# Fitting a helical minibinder to ribosomal protein bS6

This site on small ribosomal subunit protein bS6 from Trichlorobacter lovleyi poses a problem of mixed chemistry. Its strands display aliphatic and aromatic side chains among acidic and basic ones, so a binder has to cover greasy surface while accommodating the charges beside it.

Target sequence: MRKYETIFILQPDLAEDDVKSVTDKVQDVVASLKGDFHRLDDWGTRKLAYAIRKFPRGRYYYLRFDGGAQLVAELERRLRLDEKVLRFLSVNITDEPEKKVAERKPVIEAAEAPEAAEAAAE

The starting minibinder, 66 residues long, meets the site with two helices: FEALEQRIRDIIAMIEDLQVVLREFRGEPGTAEIRENIPITIDLIERKQRMLARVRRRLARARAAQ

This is the structural model for those sequences.
Amino acid sequence: MRKYETIFILQPDLAEDDVKSVTDKVQDVVASLKGDFHRLDDWGTRKLAYAIRKFPRGRYYYLRFDGGAQLVAELERRLRLDEKVLRFLSVNITDEPEKKVAERKPVIEAAEAPEAAEAAAE
Amino acid sequence: FEALEQRIRDIIAMIEDLQVVLREFRGEPGTAEIRENIPITIDLIERKQRMLARVRRRLARARAAQ
Repeated sequence: MRKYETIFILQPDLAEDDVKSVTDKVQDVVASLKGDFHRLDDWGTRKLAYAIRKFPRGRYYYLRFDGGAQLVAELERRLRLDEKVLRFLSVNITDEPEKKVAERKPVIEAAEAPEAAEAAAE
Repeated sequence: FEALEQRIRDIIAMIEDLQVVLREFRGEPGTAEIRENIPITIDLIERKQRMLARVRRRLARARAAQ
């Protein structure tokens, strides 16, 4: 399959249940169309270049997954219809040069992982 | 044609948003998380710029084929 990343931006100040509704939806789409989910990072609420629907800020998410073009099309269709989503962009990164991820920490979704069992390979 | 043009507009808009985010990260004395986000944001912008160039080339080829 191809490698994709999707950045999507939610309305600021959504309740956690509303945020979970969107993040569950994107994971469900990836799974239902047999994609491979890799990670979903929360970047927090940041300024927008210009206001979208009166919102000058948005809550940024980074989604990394593998899948076919049909998965990306369905994901974007779902995001486009969701009123909580202000903007999104999916990019095919299959041909992008790899950067060493081990030398920087990802933005961590719910990231106080237990210290147990995960050896960082360096 | 319209799908490619819309994709170009979407990519440009996301690049502009990420550039604002990058300026915000650089302008704030921040947590370790904010400092680590700067190189990640730069990488994202660079990937989007490369994708923009590719989509622009695809549009130009599609127009030339007609």

Nothing here is measured in a lab: the structures are computed, and each effect is judged by how a prediction model scores the interface. Each mutant is made from, and compared with, the best design so far, called the template.

## Glu33 to Asn

Binder Glu33, on helix 2, has no stable contact with the target. What does a neutral Asn do there?

Prediction: The mutant is slightly inferior by the score and is set aside. Asn33 finds no partner either, but the binder shifts, and its Glu24 trades a salt bridge with target Arg57 for one with Arg46. No contact at position 33 explains the dip.

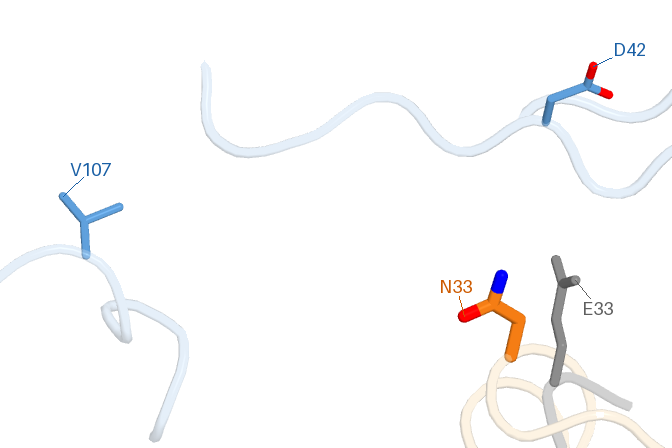
Glu33 to Asn near target Asp42 and Val107, with the old side chain gray, the new one orange and target residues blue. In every panel, a dashed line is a polar contact in that particular model; the text goes by what most predictions agree on, which may be fewer bonds.

## Asp17 to Met

On helix 1, binder Asp17 forms a salt bridge with target Arg87, hydrogen-bonds to the Ala49 backbone and rests against Tyr60. How does Met compare?

Prediction: The two score about alike, and the template keeps Asp17. In a shifted pose, Met17 lies against target Ile7, Arg87 and Leu89. Nonpolar contact may make up for the lost polar bonds.

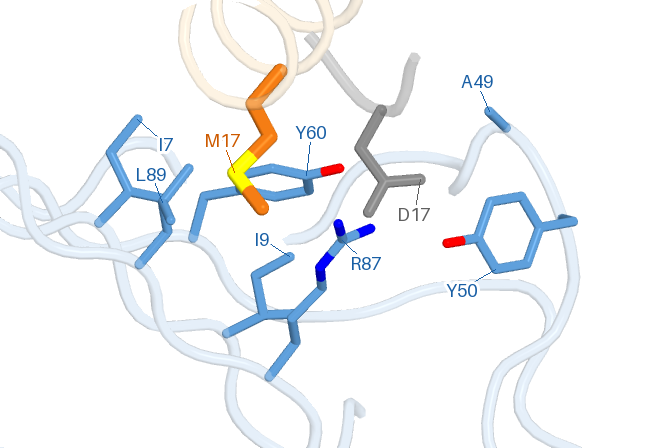
Asp17 to Met among target residues including Ile7, Ala49, Tyr60, Arg87 and Leu89.

## Ala13 to Val

Binder Ala13, on helix 1, only grazes target Arg87. What happens with the bulkier Val?

Prediction: This replacement is expected to hurt, though with some doubt, and Ala13 stays. Val13 presses against target Tyr50 and Arg87, while the binder moves and its Met14 loses target Ile9. A branched side chain may unsettle the way this helix sits.

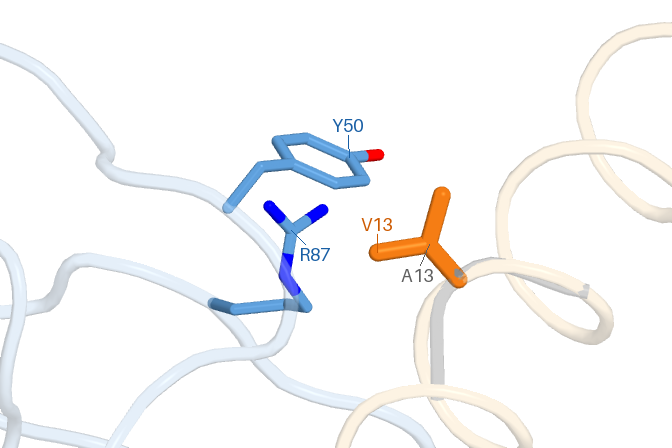
Ala13 to Val beside target Tyr50 and Arg87, with the old binder overlaid on the new pose.

## Lys48 to Phe

Binder Lys48, on helix 2, pairs with target Glu5 and lies across Leu89 and Val91. What comes of exchanging its charge for a Phe ring?

Prediction: The mutant is far superior by the score and becomes the template. Phe48 gives up the salt bridge but still covers target Leu89 and Val91, a greasy pair that probably suits a ring better than a charged amine. The pose also adjusts, which may contribute: binder Asp17 reaches target Leu48, binder Glu24 pairs with target Arg46, and binder Asn37 hydrogen-bonds to target Trp43.

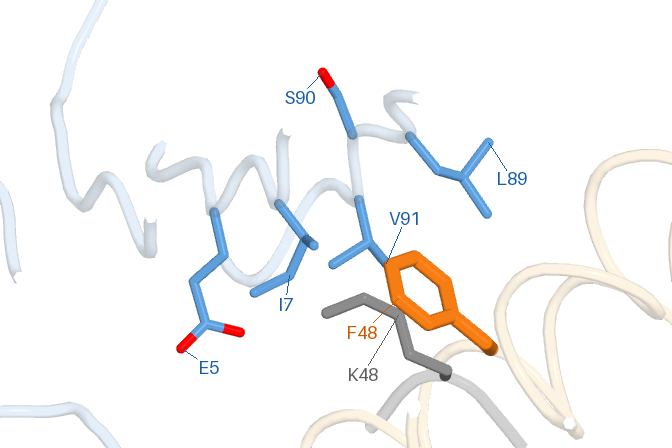
Lys48 to Phe with target Glu5, Ile7, Leu89, Ser90 and Val91.

## Glu36 to Arg, Asp43 to Arg and Phe48 to Leu

Along helix 2, binder Glu36 pairs with target Arg39 and Lys105, binder Asp43 pairs with target Lys100, and binder Phe48 covers target Leu89 and Val91. What if both acids become Arg and the Phe becomes Leu?

Prediction: Together they are expected to hurt badly, so none is kept. Arg36 sits close to the like charge of target Arg39, Arg43 pairs with target Glu5, and the new Leu keeps the ring's partners. Reversing charges beside basic residues is a plausible cause, as is shrinking the ring, but their shares cannot be separated.

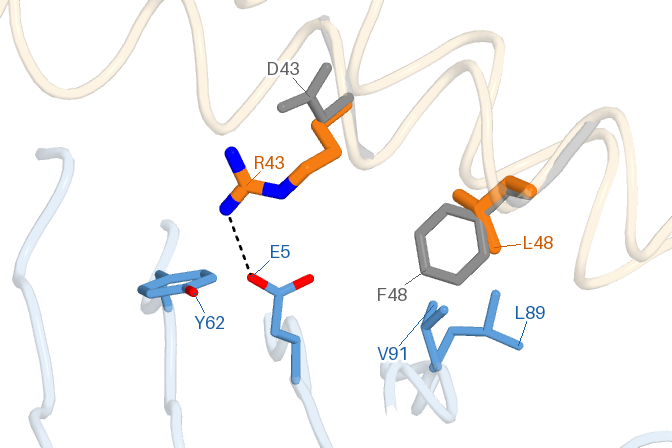
Phe48 to Leu and Asp43 to Arg near target Glu5, Tyr62, Leu89 and Val91, with the old binder overlaid on the new pose.

## Ala32 to Ser

Binder Ala32, on helix 2, makes no lasting target contact. Does the hydroxyl of Ser matter?

Prediction: No real effect is expected, and the template stands. Ser32 also stays clear of the target, presumably leaving the hydroxyl to solvent.

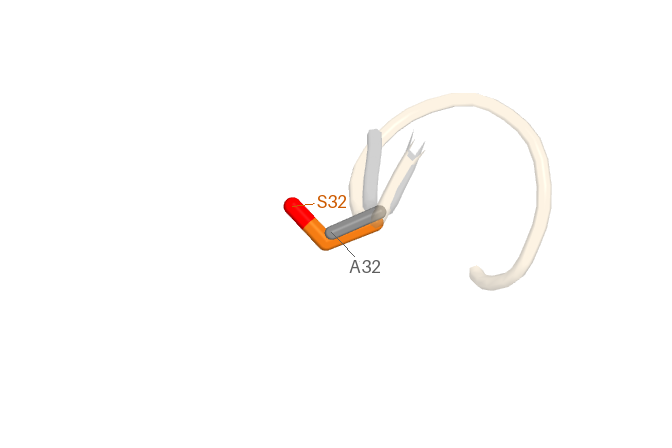
Ala32 to Ser, with no target residue near enough to draw.

## Met51 to Gln

Binder Met51, on helix 2, leans on target Val91. How does the similarly sized but polar Gln fare?

Prediction: It is level by the score, so the template is unchanged. Gln51 hydrogen-bonds to the backbone of target Ser90, and binder Arg47 takes up contact with target Val91. The trade appears even.

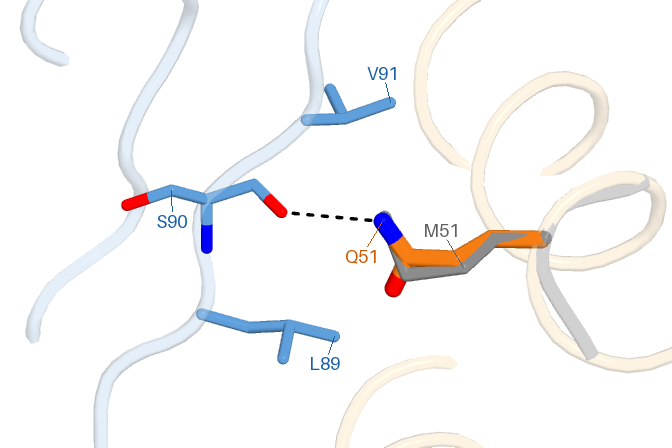
Met51 to Gln beside target Leu89, Ser90 and Val91.

## Glu16 to Gln, Glu36 to Asp and Asn37 to Arg

Binder Glu16, on helix 1, brushes target Ala49 and Tyr50. On helix 2, Glu36 pairs with target Arg39 and Lys105, while binder Asn37 touches and hydrogen-bonds to target Trp43. What follows from making them Gln, Asp and Arg?

Prediction: The set is expected neither to help nor to hurt, and the template stays. Gln16 remains peripheral, and Asp36 keeps target Arg39 but loses Lys105 and lies near the acidic Asp41. Binder Arg37 rests on target Trp43 and bonds to the Asp42 backbone, close to the positive Arg46. New bonding and repulsion may cancel.

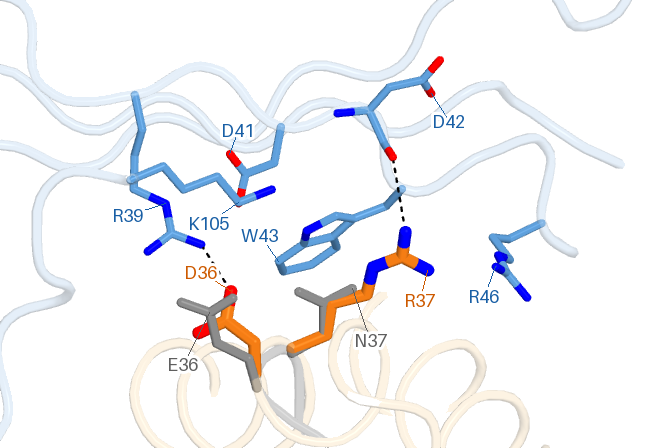
Asn37 to Arg and Glu36 to Asp with target Arg39, Asp41, Asp42, Trp43, Arg46 and Lys105.

## Asp43 to Asn

Binder Asp43 forms a salt bridge with target Lys100. What does its uncharged counterpart, Asn, change?

Prediction: The score hardly moves, and Asp43 remains. Asn43 hydrogen-bonds to the backbone of target Lys100, and binder Glu46 loses its own bridge to that lysine. These ion pairs therefore seem dispensable.

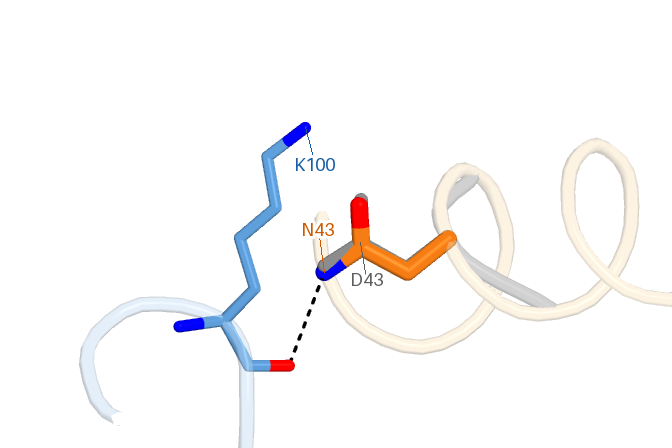
Asp43 to Asn next to target Lys100.

## Glu16 to Gln, Asn37 to Arg and Met51 to Gln

Binder Glu16 skims target Ala49 and Tyr50, binder Asn37 bonds to target Trp43, and binder Met51 touches target Val91. How do Gln, Arg and Gln do together?

Prediction: This combination is expected to help slightly, and all three enter the template. Arg37 lies on target Trp43 and bonds to the Asp42 backbone, again near Arg46. Binder Gln51 bonds to the target's Ser90 backbone, while binder Gln16 makes only glancing contact. The backbone bonds may add up, but no single replacement can take the credit.

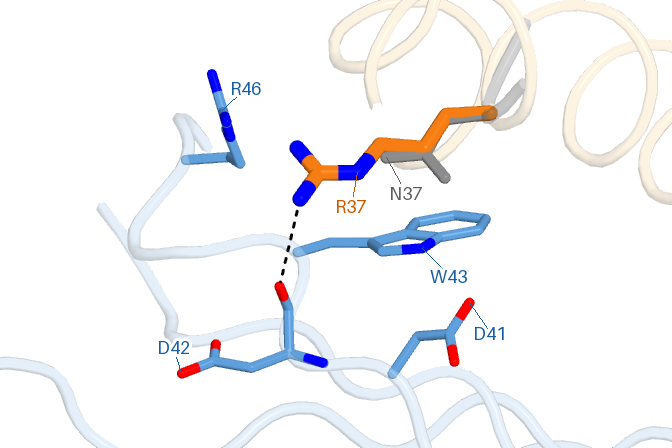
Asn37 to Arg among target Asp41, Asp42, Trp43 and Arg46.

## Gln51 to Leu

Binder Gln51 now hydrogen-bonds to the backbone of target Ser90. What about Leu, whose side chain cannot?

Prediction: Mutant and template are about tied, so Gln51 stays. Leu51 merely brushes target Ser90, which suggests that this hydrogen bond is worth little by itself.

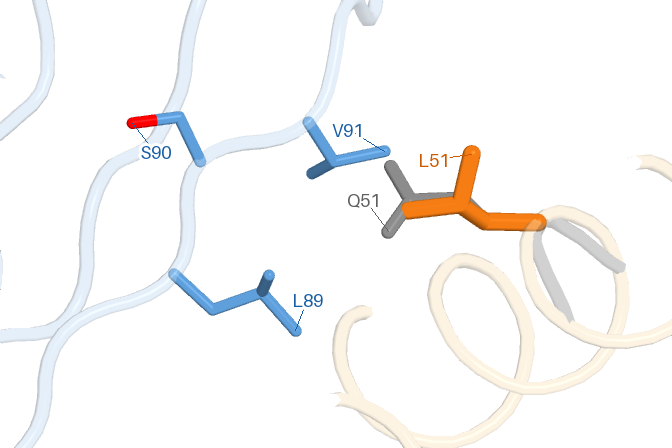
Gln51 to Leu beside target Leu89, Ser90 and Val91.

## Pro39 to Arg

Binder Pro39 sits within helix 2 without a consistent target partner. What is the effect of Arg?

Prediction: Slightly superior by the score, this mutant becomes the template. The new Arg only just reaches target Lys99 and Lys100, so contacts do not explain the gain. Proline lacks the backbone NH used in helical hydrogen bonds, and removing it may steady the helix.

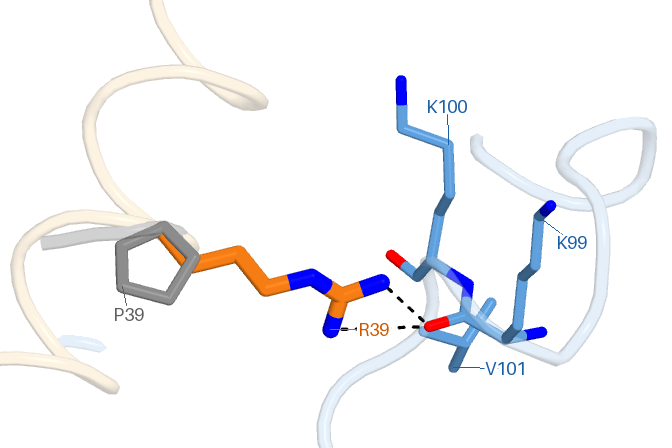
Pro39 to Arg near target Lys99, Lys100 and Val101.

## Arg50 to His

Binder Arg50, on helix 2, forms a salt bridge with Glu96 in a target loop. How does the shorter His perform?

Prediction: Little difference is expected, and Arg50 is retained. His50 holds no regular contact with the target. The bridge may be redundant, since binder Arg47 also pairs with target Glu96.

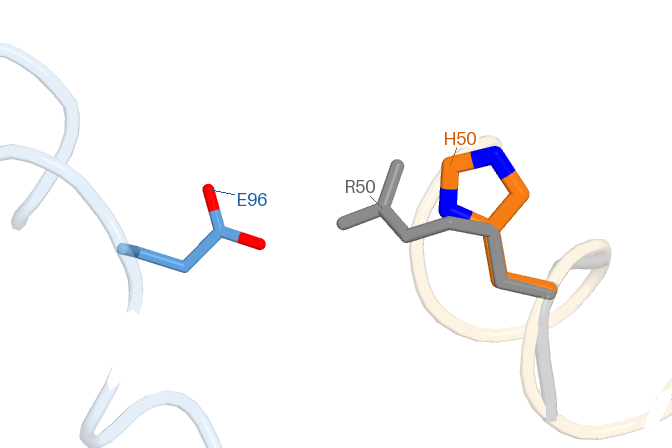
Arg50 to His with target Glu96.

## Asp17 to Leu

Binder Asp17 touches target Leu48 and Tyr60, bonds to the Ala49 backbone and pairs with Arg87. What does the similarly shaped but nonpolar Leu do?

Prediction: By the score it is a draw, and Asp17 stays. Leu17 settles against target Leu48, Ala49 and Tyr50, while binder Met14 loses target Ile9 and Arg87. As with Met, new packing seems to offset what is lost.

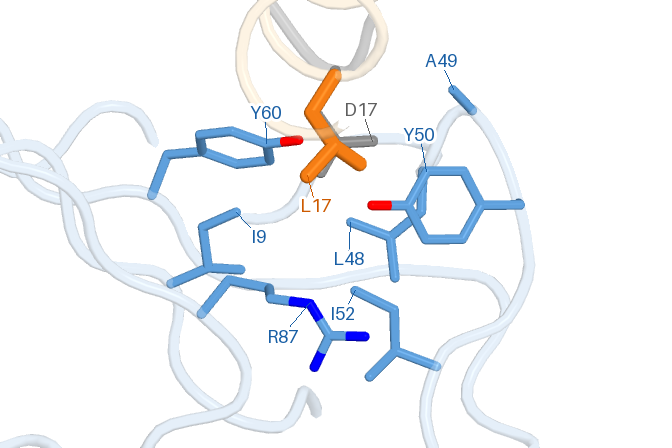
Asp17 to Leu among target residues including Leu48, Ala49, Tyr50, Tyr60 and Arg87.

## The resulting design

The best design carries Glu16 to Gln, Asn37 to Arg, Pro39 to Arg, Lys48 to Phe and Met51 to Gln. It is far superior to the start by the score, and its interface is predicted with confidence.

Final sequence: FEALEQRIRDIIAMIQDLQVVLREFRGEPGTAEIRERIRITIDLIERFQRQLARVRRRLARARAAQ

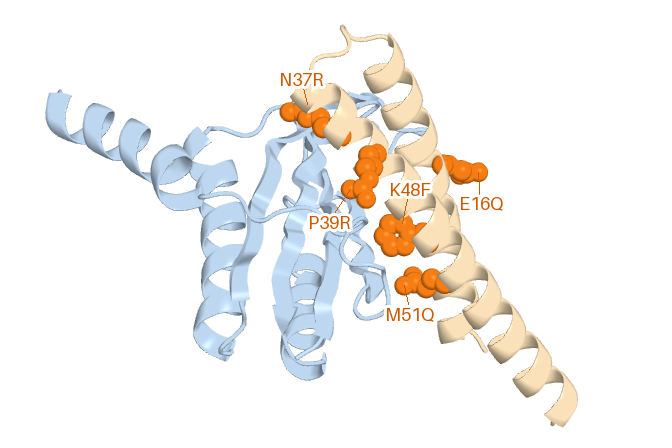
The final complex, with the target pale blue, the binder pale orange and side chains that differ from the start as orange spheres.

## What does this target want from a binder?

The predictions favor nonpolar cover for the target's strands, above all binder Phe48 over target Leu89 and Val91. In the modelled core, binder Ile11, Met14 and Leu18 cover the patch around target Ile7 and Leu89, while binder Val21, Phe25, Ile40 and Leu44 meet the target's Trp43, Tyr60 and Tyr62. Those roles rest on contacts alone, untested by replacement.

Around that core, binder Glu24 and Glu28 face target Arg46, binder Glu36 faces target Arg39, and binder Arg47 faces target Glu5 and Glu96. Binder positions 17 and 51 accept polar or nonpolar side chains, and the salt bridges at 43 and 50 can each go at little predicted cost. Small gains come with Arg in place of the helical proline, and with Gln16, Arg37 and Gln51 as a set.

The predictions disfavor Lys at binder position 48, and Arg at 36 and 43 combined with Leu at 48. They also lean slightly against Asn at 33 and, less certainly, against Val at 13.